Designing a minibinder for ribose-5-phosphate isomerase B

The starting design is a 64-residue helical minibinder that rests mainly its first and fourth helices against ribose-5-phosphate isomerase B. All structures and binding effects here are computed, not measured.

Target: MPKASTLDTESITNPRRTMSTPRVHIATDHAGLELSAHLISHLGDRGYEVIDHGPSSYDPEDDYPAFCIHAAQAAMADTKAGVFALGIVLGGSGNGEQIAANKVEGIRAALVWNLETAKLAREHNDANVVAVGGRQHSVDEATGLIEAFLAEPFSDGERHVRRIGKIAHFEQTGQVQD

Starting design: DDEFFELLFQFSDEELERYFRENPAEAEAMLEQFGAEPTPKIEAIYQRVEAIAKAAGLSFPRRR

Modelled complex:
């Protein structure tokens, strides 16, 4: 990319790049250590700030919920502070990780398994956490799905905003909106 | 090495135990690679490989 052209001011403080690039919060249990390590390195090389919510030691008996919930909470804390942030939660099927993350108020965690579901999670649902079932994918395939998720904007379509709002309303009040 | 990550990611600890028993040089290569410049995440992976190699009956050099 690469032209080290004259020091233009946008290369030092490109607001578009800063504003559109999320801070990334990642969690796994022992089963996703290797994919997580790859993603931290790969996404870092691509300019993402990646914050690892564990684990940082090997425990074959560890349980995914605490790691996933912590990553989801951190993504929400960033969001409430005005920082664009997304989460990644990894596991065997991804179902439990998705469920756990979705217990955090404001989190919309989507399980993705192909390029279409990865893009639609963002485009239609403004998902802020991606869950991937690592046993269903190679490292390279899972990485590609996650990159597609991280790069895809929400469409801002009226019907999607409305439906997301109904989910948020129930979450905040316990009342179902028709 | 991405190939080591892929192998470790795709297989269970039980499957890797048998693999290391049949391929002890691969276990040693993984330990050498992951022990060289560990980040916290790489350290966790090293610990996993070490535990599996031990379960496979292998001894391994002490990391510096």
């Amino acid at each position: 990319m690469p032209k080290a052209s004259t020091l233009d001011t946008e290369s030092i403080t490109n607001p578009r790049r800063t504003m559109s690039t999320p801070r990334v919060h990642i969690a796994t249990d022992h089963a996703g250590l290797e994919l997580s390590a790859h993603l931290i390195s790969h996404l870092g090389d691509r300019g993402y700030e990646v914050i690892d919510h564990g684990p940082s030691s090997y425990d074959p008996e560890d349980d995914y919920p605490a790691f996933c919930i912590h990553a989801a909470q951190a993504a929400m804390a960033d969001t409430k502070a005005g920082v664009f942030a997304l989460g990644i939660v990894l596991g065997g099927s991804g179902n439990g990780e998705q469920i756990a993350a979705n217990k955090v108020e404001g989190i919309r965690a989507a399980l993705v398994w192909n390029l279409e579901t990865a893009k639609l999670a963002r485009e239609h649902n403004d998902a802020n956490v991606v869950a991937v079932g690592g046993r269903q994918h190679s490292v390279d395939e899972a990485t590609g799905l996650i990159e597609a998720f991280l790069a895809e904007p929400f469409s801002d379509g009226e019907r999607h905003v409305r439906r997301i709002g109904k989910i948020a309303h129930f979450e905040q009040t316990g009342q179902v909106q028709d | 090495d991405d190939e080591f990550f892929e192998l470790l990611f795709q297989f269970s600890d039980e499957e890797l135990e048998r693999y290391f028993r049949e391929n002890p040089a691969e276990a040693e290569a993984m330990l050498e690679q992951f022990g060289a410049e560990p980040t916290p995440k790489i350290e966790a992976i090293y610990q996993r490989v070490e535990a599996i190699a031990k379960a496979a009956g292998l001894s391994f050099p002490r990391r510096r």

Binder helix 1 lies against target E34, L35, A37, H38 and the stretch around V139. Helix 4 covers target L33, E34 and the P55–Y58 loop. Each round alters the best design so far, the incumbent.

Round 1. Binder D13 hydrogen-bonds to target Y58, and E15 has no lasting contact. Binder K41 lies along target L33, S36 and A37, forms a salt bridge with D52 and hydrogen-bonds to P55's backbone. After D13→S, E15→A and K41→M, does predicted binding go down? Yes, sharply. No reliable bound arrangement emerges. Methionine cannot replace lysine's charge, and serine may fall short of Y58.

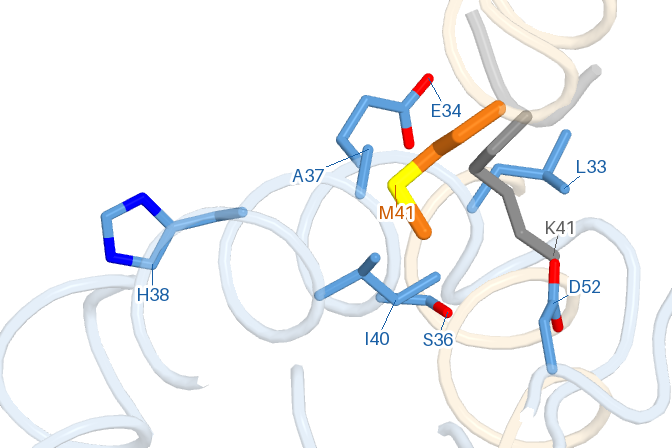
K41→M overlaid on the earlier pose near target L33, A37 and D52, with the old side chain gray, the new orange and target residues blue. Dashes in these pictures mark polar contacts in a single prediction; a bond that most other predictions lack is treated as absent in the text.

Round 2. Binder F5 touches target E34, A37 and H38. Binder Q47 meets target S57 and hydrogen-bonds to Y58's backbone, while R48 pairs with E34 and leans on Y58. Is modelled binding worse or better with F5→W, Q47→S and R48→Q? Much worse, with no dependable placement. Losing arginine's charge and glutamine's reach could both contribute.

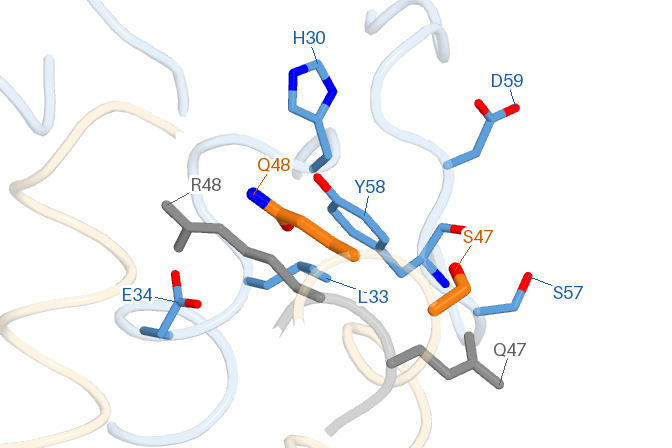
R48→Q and Q47→S overlaid on the earlier pose, near target E34, S57 and Y58.

Round 3. Binder A44 sits against target L33 and S57, a turn from Q47 and its bond to Y58. Are A44→Y and Q47→Y likely to reinforce the interaction? No, they likely undermine it severely. The binder finds no convincing position, perhaps because the rings crowd the target loop.

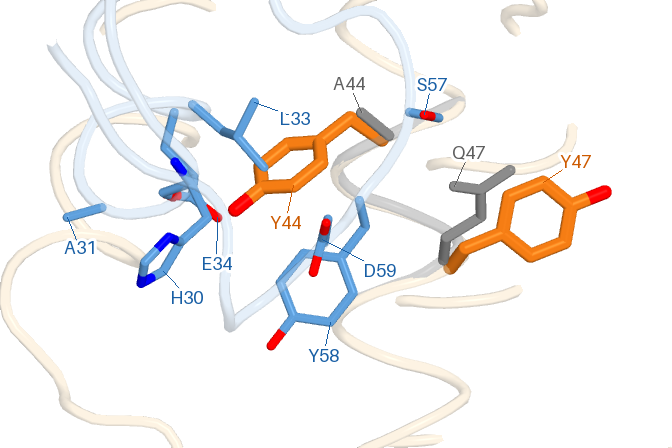
A44→Y and Q47→Y overlaid on the earlier pose, near target L33, S57 and Y58.

Round 4. In helix 4, binder I45 touches target L33 and E34, while I52 has no stable contact. Would you keep or drop I45→V with I52→V? Keep it; predicted binding improves, making this the incumbent. V45 touches the same residues and V52 stays clear. A smaller hydrophobic group may seat better, but the contacts do not explain the gain.

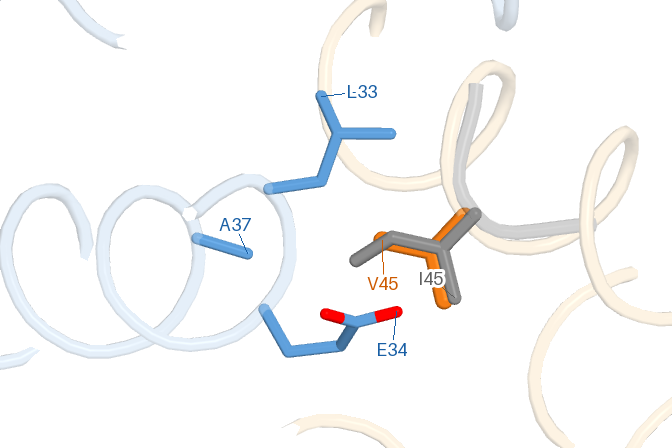
I45→V beside target L33, E34 and A37.

Round 5. In helix 1, binder F5 meets target E34, A37 and H38, and F9 meets L35, G134 and V139. Binder E6 touches target S138 and V139, hydrogen-bonding to the latter's backbone. Which way do F5→Y, E6→Q and F9→Y shift affinity? Upward; it likely rises, and all three carry forward. Those contacts persist, while binder Y9 and K41 gain hydrogen bonds to the backbone of target G134 and G54, respectively. Tyrosine plausibly helps by adding a donor while preserving the ring, though its contribution is not isolated.

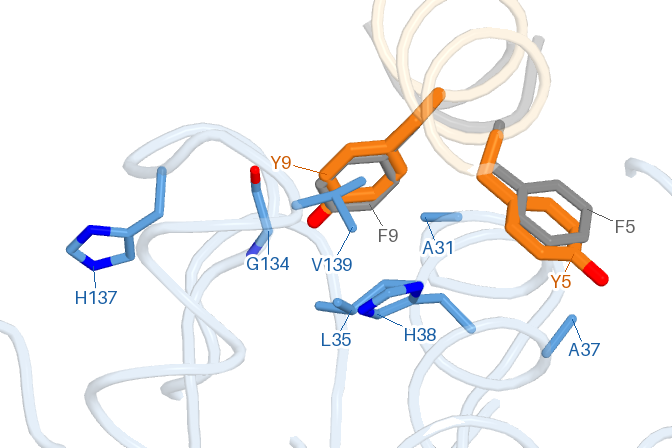
F9→Y and F5→Y among target L35, A37, H38, G134 and V139.

Round 6. Binder D1 at the chain's start, Q33 in helix 3 and A51 in helix 4 all lack persistent target contacts. After D1→M, Q33→A and A51→Q, does predicted binding go down? No, it goes up, giving a new incumbent. Only Q51 reaches the target, grazing Y58, which is too little to explain the improvement.

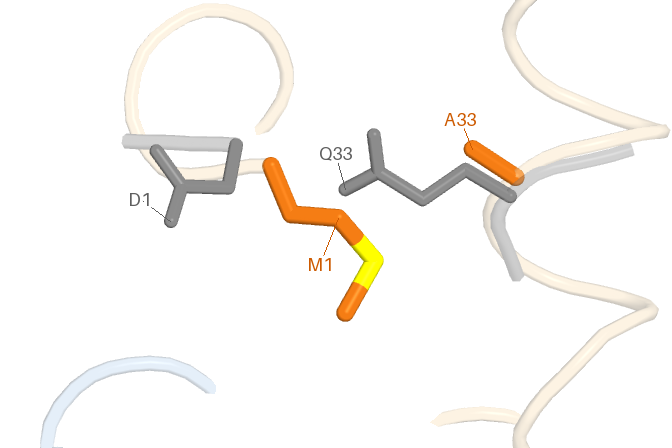
D1→M and Q33→A, with no target residue close enough to draw.

Round 7. Binder K41 now also touches target I40, alongside its bonds to D52, G54 and P55. Binder A44 meets target L33, S56 and S57, and V45 meets L33 and E34. Is modelled binding worse or better with K41→Y, A44→Q and V45→T? Far worse; no credible complex forms. Tyrosine forfeits the salt bridge, and the other substitutions put polar groups against hydrophobic L33, either of which could hurt.

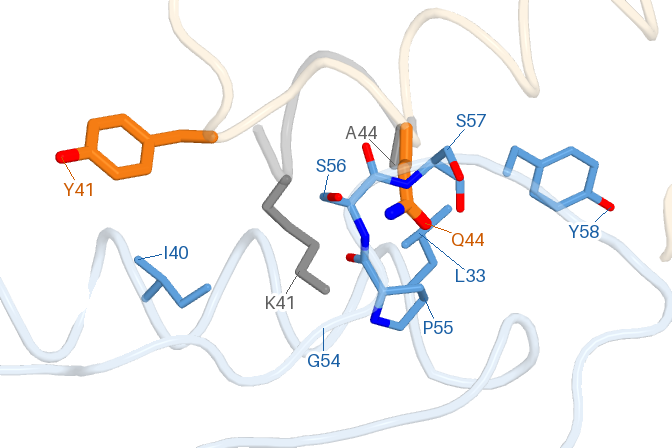
K41→Y and A44→Q overlaid on the earlier pose, near target L33, I40 and G54–Y58.

Round 8. Binder T39, in a loop, and A55, in helix 4, have no regular target partner, while A44 faces target L33, S56 and S57. Are T39→S, A44→L and A55→K likely to reinforce the interaction? No, they likely leave it about as is, so the incumbent stays. L44 additionally reaches target P55 and Y58. However, binder K41 loses target S36 and its G54 bond, Q47 loses S57, and binder D2 approaches the like-charged target D140. Gains and losses may cancel.

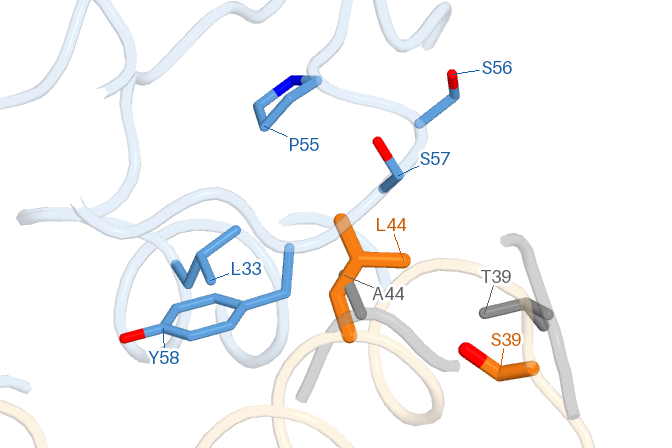
A44→L and T39→S, with target L33 and P55–Y58.

Round 9. Binder F4 in helix 1 and E26 in helix 3 make no sustained contact, unlike A44 beside target L33, S56 and S57. Would you keep or drop F4→Y, E26→D and A44→L? Drop them; predicted binding suffers. L44 adds target P55, but binder K41 and Q47 lose the same contacts as in round 8. Leucine may displace its neighbors.

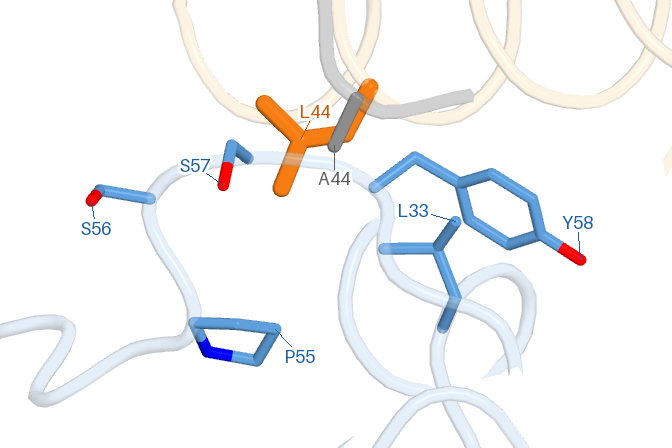
A44→L against target L33 and P55–Y58.

Round 10. Binder L8 touches target E34, D13 bonds to target Y58, and V45 meets target L33 and E34. Which way do L8→H, D13→E and V45→S shift affinity? Downward; it likely drops steeply, and no trustworthy pose remains. Polar replacements may weaken hydrophobic contact, and the longer glutamate may misplace the hydrogen bond.

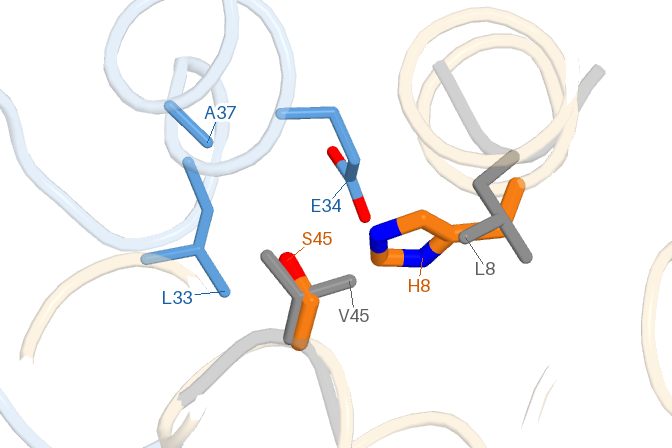
V45→S and L8→H overlaid on the earlier pose, near target L33, E34 and A37.

Round 11. Binder Q6 and Y9 hydrogen-bond to the backbone of target V139 and G134, respectively, while R48 pairs with target E34. After Q6→R, Y9→K and R48→I, does predicted binding go down? Yes, drastically, leaving the binder's position uncertain. Losing the ring against target L35 and V139, or the salt bridge, could be responsible.

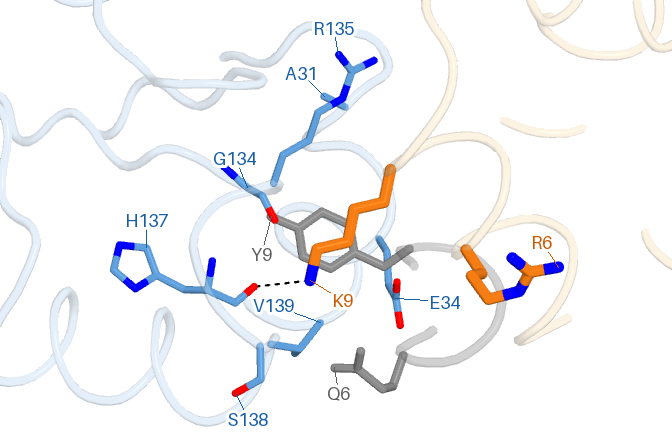
Y9→K and Q6→R near target E34, G134, S138 and V139.

Round 12. Binder Y5 rests against target E34, A37 and H38, Y9 bonds to target G134, and K41 pairs with target D52. Is modelled binding worse or better with Y5→F, Y9→F and K41→R? Worse. R41 keeps the salt bridge and adds a hydrogen bond to target S36, while binder Q6 trades target S138 for a bond to D140. F9 loses the G134 bond, consistent with a useful hydroxyl, although arginine or F5 may share the cost.

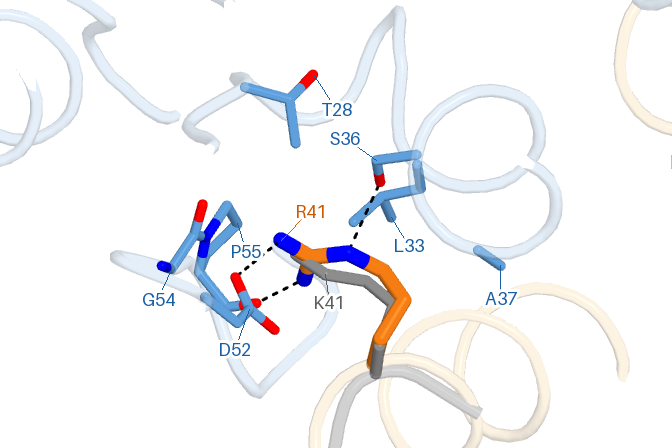
K41→R among target L33, S36, D52, G54 and P55.

Round 13. Binder Y5 and L8 both touch target E34, while Y9 sits against target L35, G134 and V139. Are Y5→W, L8→K and Y9→H likely to reinforce the interaction? No, they likely undermine it. The binder shifts: W5 reaches target V139, K8 moves to target R135–H137, and H9 forms backbone bonds with target G134 and R135. Binder E15 gains a salt bridge to target R135, but D2 and Q6 lose their bonds to target H38 and V139. The new contacts apparently do not repay the old.

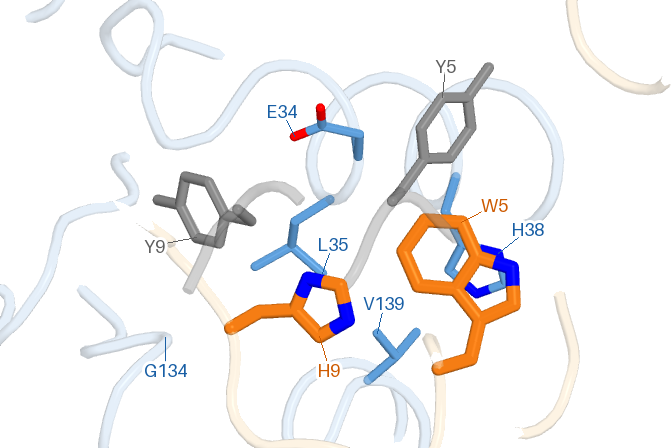
Y9→H and Y5→W, with the old binder overlaid on the new pose, near target E34, H38, G134 and V139.

Round 14. Binder S12, in a loop, has no consistent contact, and A44 adjoins target L33, S56 and S57. Would you keep or drop S12→D with A44→L? Drop it; predicted binding weakens. D12 stays clear and L44 adds target P55, while binder K41 and Q47 repeat their round 8 losses. That recurrence suggests leucine disturbs them, even though round 8 comes out level.

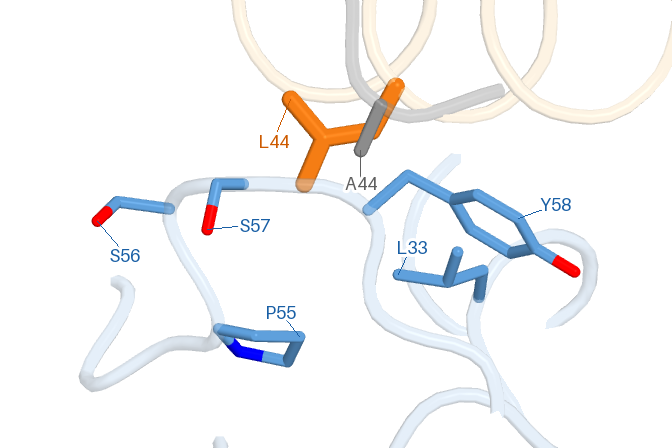
A44→L beside target L33 and P55–Y58.

Round 15. Binder Y9 bonds to target G134, K41 pairs with target D52, and V45 covers target L33 and E34. Which way do Y9→E, K41→R and V45→A shift affinity? Downward; it likely falls heavily, with no reliable docking. R41 still docks in round 12, so the lost ring and smaller hydrophobic group are likelier causes.

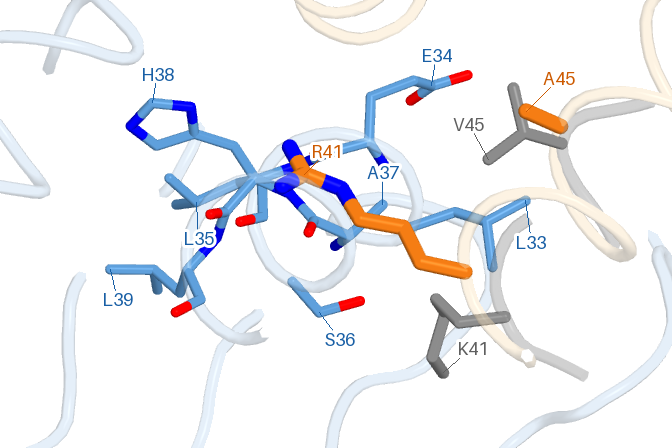
K41→R and V45→A overlaid on the earlier pose, near target L33, E34, S36 and A37.

The best design comes from round 6 and carries D1→M, F5→Y, E6→Q, F9→Y, Q33→A, I45→V, A51→Q and I52→V. It is predicted to bind far better than the start, with a confidently modelled interface.

Final design: MDEFYQLLYQFSDEELERYFRENPAEAEAMLEAFGAEPTPKIEAVYQRVEQVAKAAGLSFPRRR

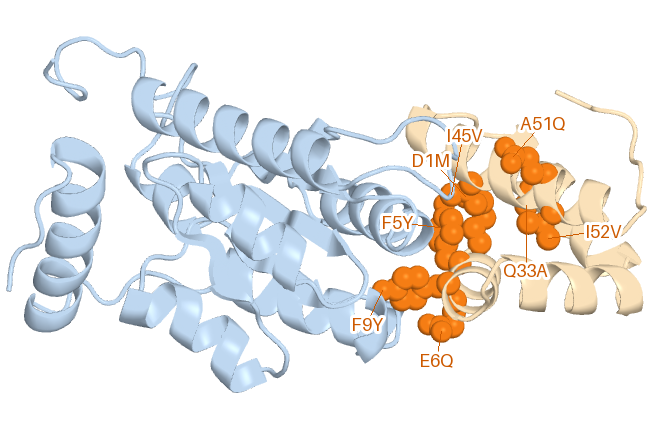
The final complex, with the target pale blue, the binder pale orange and side chains that differ from the start as orange spheres.

Because substitutions come in groups, individual preferences remain inferences. On binder helix 1, the predictions favor tyrosine at 5 against target E34, A37 and H38, and at 9 against target L35, G134 and V139. They also favor glutamine at 6 for target V139's backbone and leucine at 8 beside target E34, with aspartate at 13 in helix 2 reaching target Y58.

On helix 4, they favor lysine at 41 for target D52 and the neighboring backbone, and small hydrophobic residues, alanine at 44 and valine at 45, over target L33. Glutamine at 47 suits target Y58's backbone, and arginine at 48 complements target E34. They argue against removing the positive charge at 41 or 48, putting charge at 9, adding bulk at 44 or making 45 polar.